# Redesigning a minibinder for a Roseburia AsnC/Lrp protein

The target is an AsnC/Lrp ligand binding domain-containing transcription regulator from Roseburia.

Target sequence: MRLDRTAIIRYIKKCKNVIECNCVTGDYSMLLEVLFENTMELDRFIGELQYFGRTKTLIVLSTSVEHRGVEL

Starting binder: SPEREELVALLREHMPPGSLSPDEIRRYLDGVERDPNFPASVPLRIPISDDPDLPDDRDDPAWQRLLRLMRESALEAVMAAAFRAHQ

Structure prediction before any mutation:
Amino acid sequence: MRLDRTAIIRYIKKCKNVIECNCVTGDYSMLLEVLFENTMELDRFIGELQYFGRTKTLIVLSTSVEHRGVEL
Amino acid sequence: SPEREELVALLREHMPPGSLSPDEIRRYLDGVERDPNFPASVPLRIPISDDPDLPDDRDDPAWQRLLRLMRESALEAVMAAAFRAHQ
Repeated sequence: MRLDRTAIIRYIKKCKNVIECNCVTGDYSMLLEVLFENTMELDRFIGELQYFGRTKTLIVLSTSVEHRGVEL
Repeated sequence: SPEREELVALLREHMPPGSLSPDEIRRYLDGVERDPNFPASVPLRIPISDDPDLPDDRDDPAWQRLLRLMRESALEAVMAAAFRAHQ
């Protein structure tokens, strides 16, 4: 069944823990960046996302370059 | 330290490709444990797909084990600190 982008975006816009959401190409078509206070709240959120699709959560321990603007 | 090595292995399995080596993960965990103010953050990236052939966290028994090990480690404090700092 196709991912209902309108429904998931509407849901995500209400989620305060989602700090960025991008539509991407490839096997996984949406990418969320999130912050949670603890693993229990993270797992609860993952369970809620299962209604919309499959997730493969990645843990980021290191950010070599932080978000920034670019100069031309 | 068997649980510590299990945490290292599970973290590596759940990181982006080409990320930290097991030794780098061990050093990271040592830093976090030694200093609660260690400059670290644990943001999470959650790819989502409707392709039924792709992996899903809820079908991965290692996922629940990883969450338990993280909760019992210093990483949950780092998660909390990163969350509060973003507020």

Every effect on binding described here comes from a computed assessment of a predicted structure, with nothing measured experimentally.

## Variant 1

Problem: The starting binder is the first template. How does it respond to L to A at position 20 and L to F at position 54?

Solution: The variant scores above the template and replaces it. Both changes lie in loops. A20 gives up packing on target L61, while F54 shifts from target D27 and Y28 to R54 and K56. An aromatic ring may suit those long, positive side chains, but neither change is tested alone.

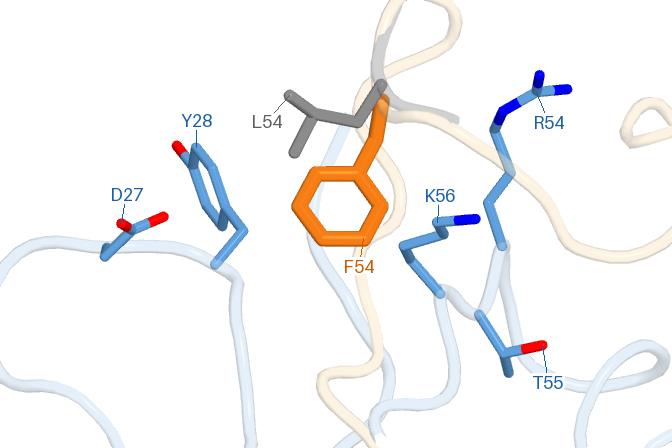
L to F at position 54 beside target Y28, R54 and K56, with the old side chain gray, the new orange and the target blue. Only one of the repeated predictions is pictured each time, with dashes for its possible hydrogen bonds; the text goes by what most predictions agree on, which may be fewer bonds.

## Variant 2

Problem: What follows from D to L at position 57, W to M at position 63 and A to W at position 82?

Solution: This scores far below the template. Loop residue 57 loses its hydrogen bonds to target T55 and T57, and M63 in helix 3 no longer reaches target L42 and I46. Position 82 only grazes the target either way, so the other two changes are likelier causes.

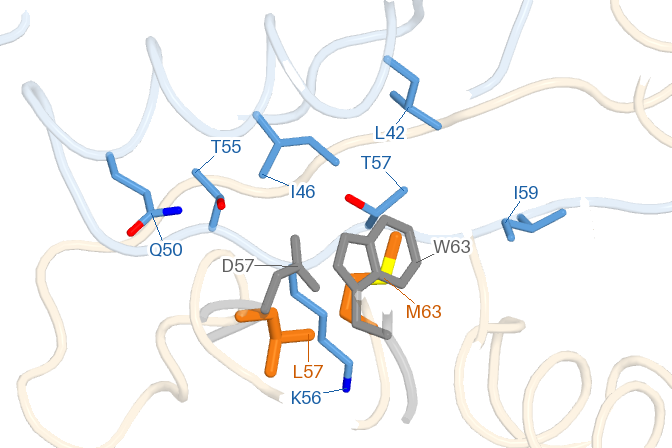
D to L at position 57 and W to M at position 63, with target L42, I46, T55 and T57.

## Variant 3

Problem: How do D to K at position 57 and M to Q at position 70 fare?

Solution: They score far below the template, and no reliable binding arrangement emerges. Lysine reverses the charge of D57 and cannot accept its side-chain hydrogen bonds. Glutamine puts a polar group where M70, in helix 3, rests against target T39 and I59. Either could be responsible.

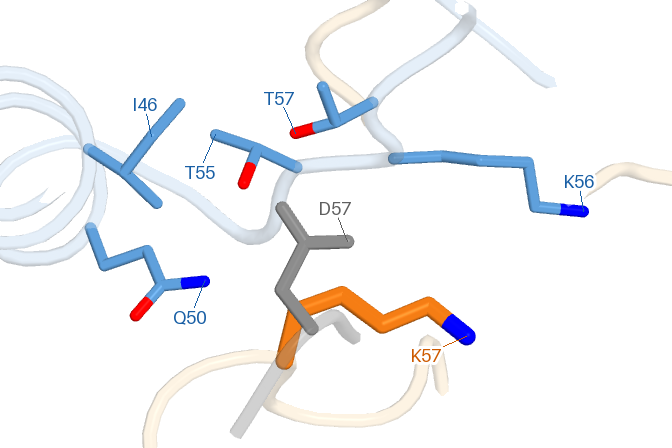
D to K at position 57, near target T55, K56 and T57.

## Variant 4

Problem: What happens with I to E at position 46, D to Y at position 50 and W to V at position 63?

Solution: The result scores far below the template, with its placement uncertain. The binder's strand normally sets I46 among target V34, F45 and L49, where burying a charge is probably costly. The contacts of D50 with target R2 and L3, and the broad packing of W63, may also be missed.

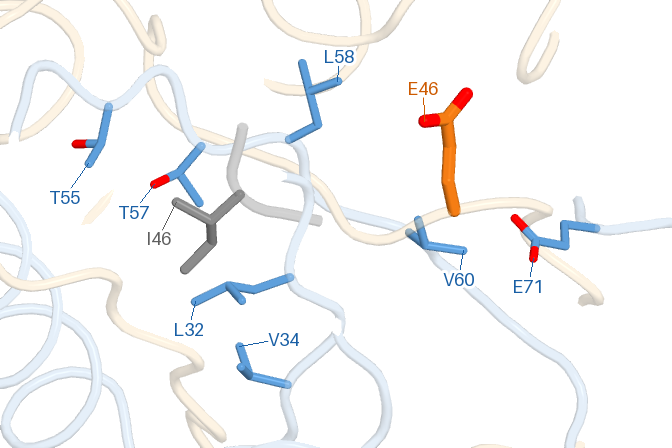
I to E at position 46, overlaid on the template's pose, with target L32, V34 and T57.

## Variant 5

Problem: Where do V to I at position 42 and P to Q at position 47 leave the design?

Solution: It scores about level with the template, which stays. Loop residue 42 still lies against target L61. In the strand, Q47 trades packing on target L31 and K56 for a hydrogen bond to target S29, while keeping its backbone bond.

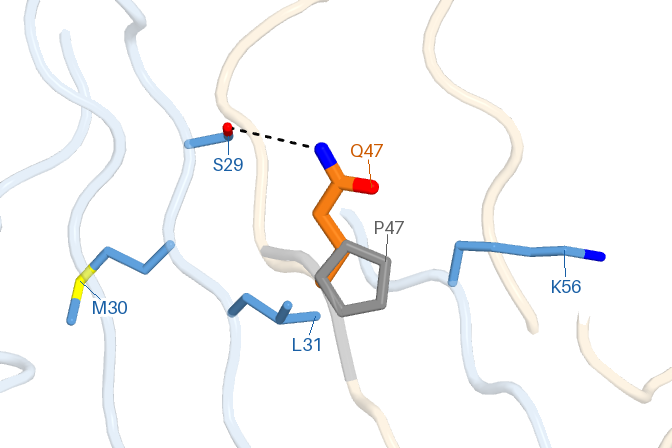
P to Q at position 47, with target S29, L31 and K56.

## Variant 6

Problem: What is the effect of P to K at position 39, I to Q at position 46 and D to K at position 51?

Solution: The variant scores far below the template and has no dependable pose. Loop residues P39 and D51 only brush the target, so suspicion falls on position 46. Even uncharged glutamine may be too polar for that hydrophobic site.

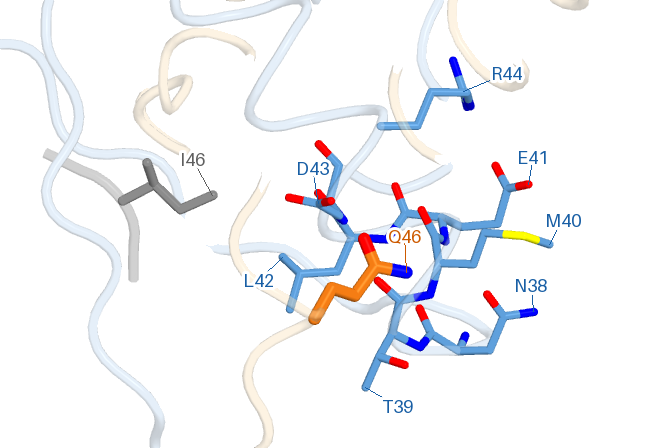
I to Q at position 46, overlaid on the template's pose, with target T39, L42 and D43.

## Variant 7

Problem: How does the binder take M to F at position 15, P to Y at position 47 and W to Y at position 63?

Solution: It scores far below the template. Y47 reaches target L58, and Y63 hydrogen-bonds to target D43 but leaves target L42 and T57. Target I59 loses both its packing with loop residue 15 and its backbone bond to binder H14. The new contacts apparently cannot repay these losses.

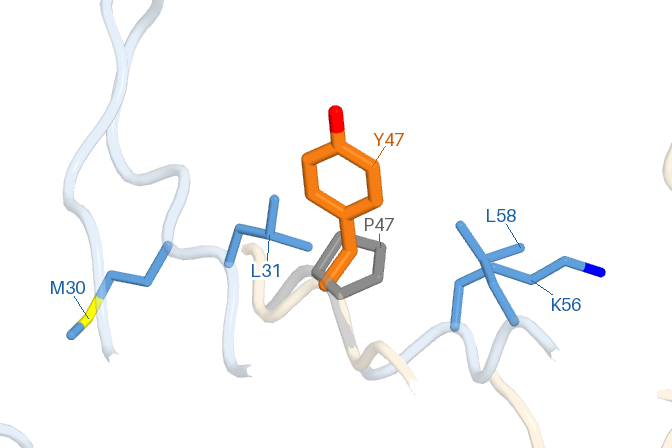
P to Y at position 47, beside target L31, K56 and L58.

## Variant 8

Problem: What comes of A to G at position 40, V to I at position 42 and L to F at position 44?

Solution: Scoring above the template, this variant takes its place. I42 now touches target I59 as well as L61. On the strand, F44 keeps the backbone bond to target V34 and packing on target L42, T57 and I59, though it stops packing on V34. Flexible G40 may help binder P39 form its new backbone bond to target S64. No single change can be credited.

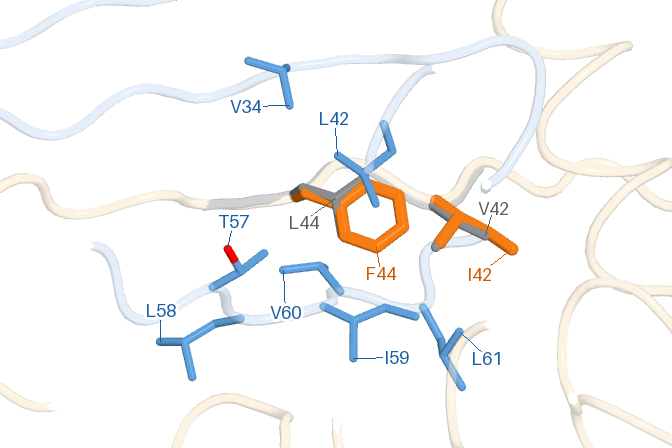
L to F at position 44 and V to I at position 42, with target V34, L42, I59 and L61.

## Variant 9

Problem: How do S to Q at position 41, D to A at position 59 and E to D at position 76 compare with the template?

Solution: Together they score below it. Q41 adds contact with target S64, but A59 forfeits a salt bridge to target R54. In helix 4, D76 keeps its charge yet seems too short to retain the hydrogen bonds to target T39.

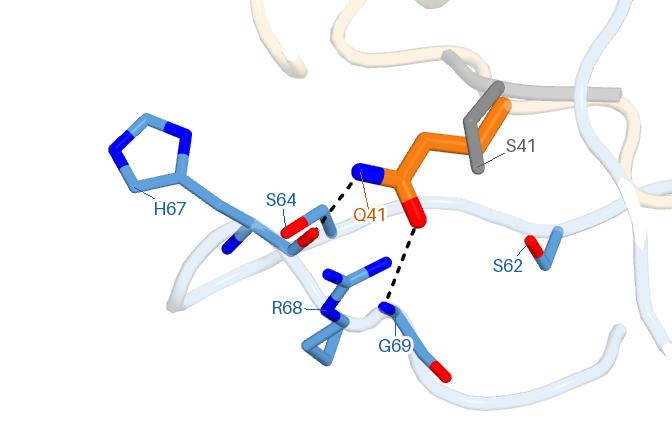
S to Q at position 41, near target S62 and S64.

## Variant 10

Problem: What results from I to D at position 48, R to D at position 84 and H to F at position 86?

Solution: The design scores far below the template, without a trustworthy pose. Strand residue I48 normally nestles against target I8, L32 and L49, probably a poor home for a charge. In helix 4, D84 could repel target E37, the salt-bridge partner of R84. The effect of replacing H86, beside target I19 and L35, is unclear.

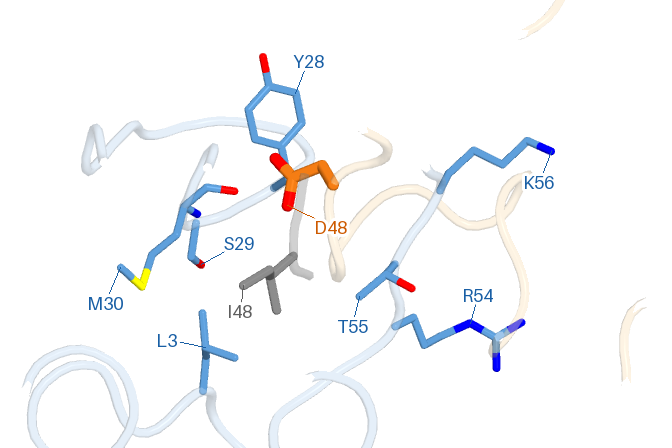
I to D at position 48, overlaid on the template's pose, with target Y28, S29 and M30.

## Variant 11

Problem: What do F to V at position 38 and D to N at position 51 do?

Solution: These loop changes score below the template. The smaller V38 loses steady contact with target T63, and binder Y28 lets go of target S62. Position 51 remains peripheral, which points tentatively to the missing ring.

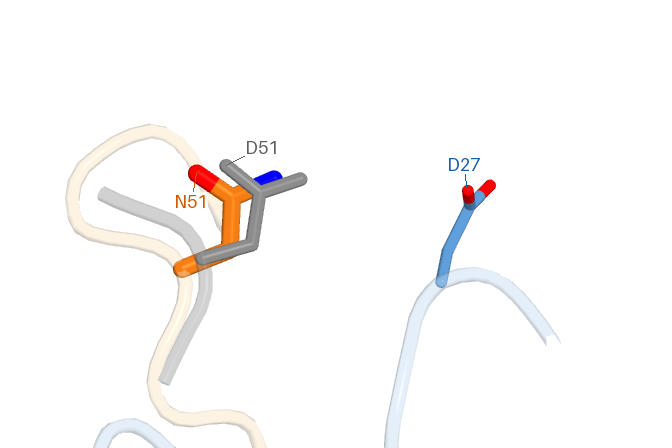
D to N at position 51, with target D27.

## Variant 12

Problem: How does the strand respond to F to V at position 44 and I to L at position 46?

Solution: The pair scores below the template. Both backbone bonds survive, but V44 exchanges target T57 and I59 for F36, while L46 exchanges target V34 and T55 for I46. Both remain hydrophobic, so size and branching seem to matter too.

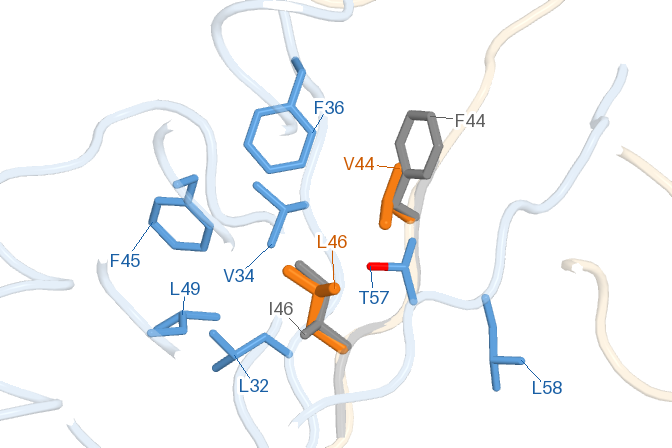
F to V at position 44 and I to L at position 46, among target V34, F36, F45 and T57.

## Variant 13

Problem: What happens after P to A at position 39 and Q to R at position 64?

Solution: The variant scores roughly even with the template and is not kept. In helix 3, R64 turns a hydrogen bond with target D43 into a salt bridge, while A39 loses the backbone bond to target S64. The effects may cancel, or both may be small.

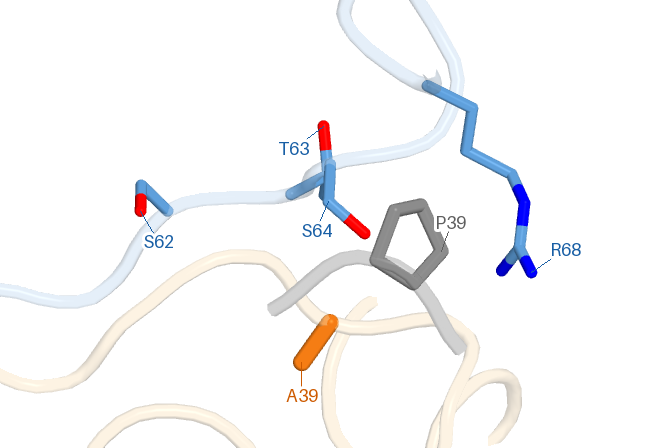
P to A at position 39, beside target S62, T63 and S64.

## Variant 14

Problem: How does helix 4 take M to F at position 79 and R to K at position 84?

Solution: This version scores below the template. Flexible M79 lies across target F36, N38 and T39, whereas the rigid ring meets only T39. K84, though still positive, loses the salt bridge to target E37, perhaps for want of arginine's reach.

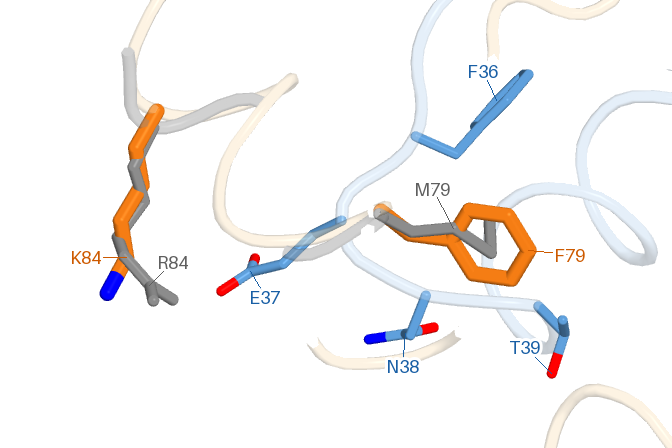
M to F at position 79 and R to K at position 84, with target F36, E37, N38 and T39.

## Variant 15

Problem: What follows from H to M at position 14, F to N at position 44 and W to F at position 63?

Solution: The combination scores below the template. M14 in helix 1 loses the backbone bond to target I59. N44 gains a hydrogen bond to the backbone of target V60, but neither N44 nor F63 covers target L42, plausibly a costly gap in the hydrophobic packing.

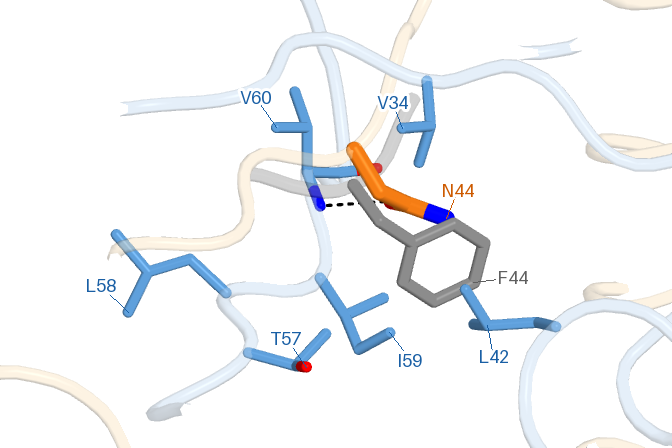
F to N at position 44, near target L42, I59 and V60.

## Variant 16

Problem: Where do P to V at position 43 and F to E at position 54 place the design?

Solution: It scores on a par with the template, which is retained. Both loop residues keep their backbone bonds but shed packing, V43 on target L35 and V60, and E54 on target Y28, R54 and K56. A new salt bridge from binder R45 to target E33 may compensate. The ring at position 54 appears dispensable here.

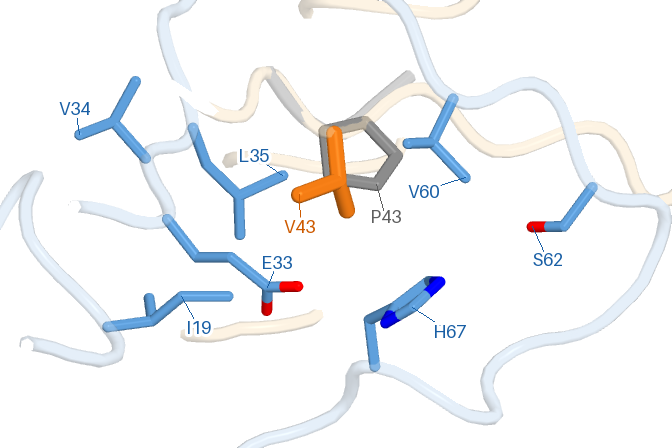
P to V at position 43, with target E33, L35 and V60.

## Variant 17

Problem: What is the effect of Y to Q at position 28 and A to V at position 80?

Solution: They score far below the template. In helix 2, Q28 holds target L61 but loses target S62 and T63, and binder P39 and S41 lose their backbone bonds to that stretch. The tyrosine may brace this region. However, V80 in helix 4 also swaps a backbone bond to target E37 for packing.

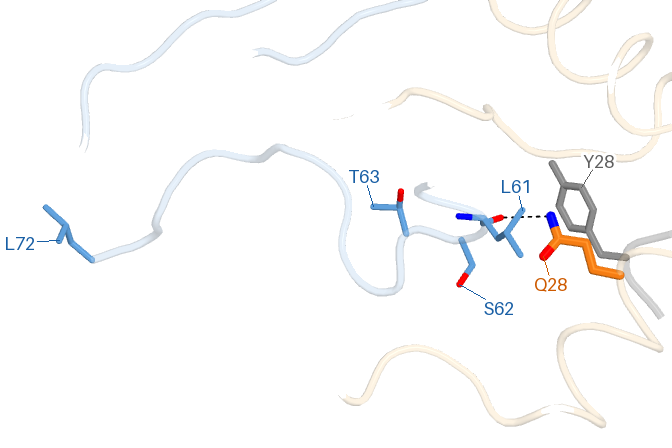
Y to Q at position 28, beside target L61, S62 and T63.

## Variant 18

Problem: How do I to Y at position 42, D to T at position 57 and R to L at position 58 fare?

Solution: This variant scores far below the template. Y42 loses target I59, and binder T57 keeps only part of aspartate's hydrogen bonding to target T55 and T57. L58 removes a positive charge near target R54 and reaches target I46, apparently too little to compensate.

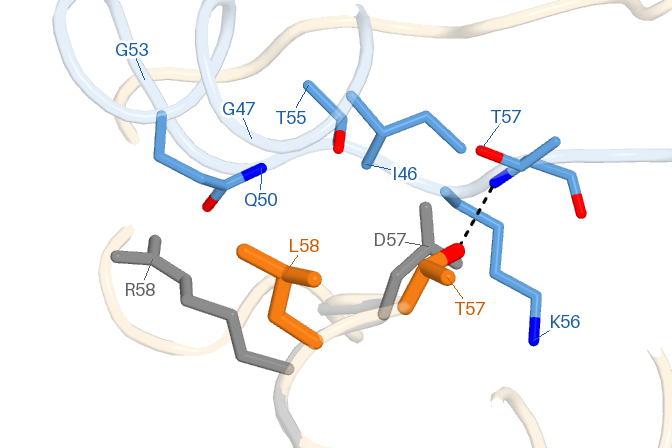
D to T at position 57 and R to L at position 58, with target I46, Q50, T55 and T57.

## The final design and what the target wants

Variant 8 is the best design and scores far above the start, with a confidently predicted interface. It carries A20, G40, I42, F44 and F54.

Final sequence: SPEREELVALLREHMPPGSASPDEIRRYLDGVERDPNFPGSIPFRIPISDDPDFPDDRDDPAWQRLLRLMRESALEAVMAAAFRAHQ

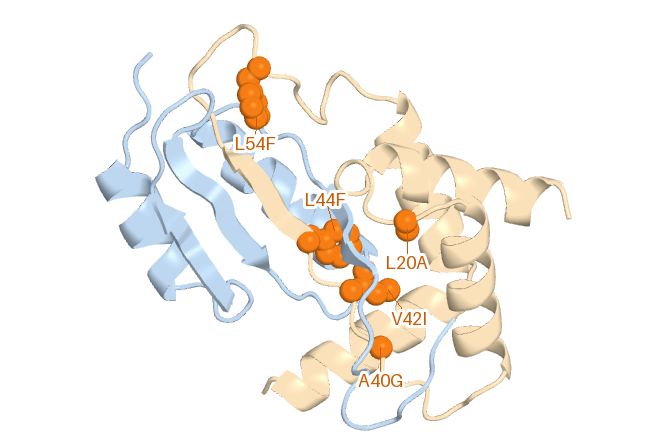
The final complex, with the target pale blue, the binder pale orange and side chains that differ from the start as orange spheres.

The predictions favor a binder strand that bonds to the target's backbone and supplies well-fitted hydrophobic side chains: phenylalanine at position 44 and isoleucine at 46 and 48, with an aliphatic residue nearby at 42. Around it, they favor the carboxylate of binder D57 against target T55 and T57, bulky W63 over target L42 and I46, and the binder's aromatic Y28 and F38 along target L61 to T63. In helix 4, long side chains are preferred: acidic E76, flexible M79 and basic R84.

Because the changes come in groups, each preference is an inference. Binder positions 43, 54 and 64 look comparatively tolerant. The predictions argue against polar or charged residues at 44, 46 and 48, against replacing D57, and against shrinking the aromatics at 28, 38, 44 and 63.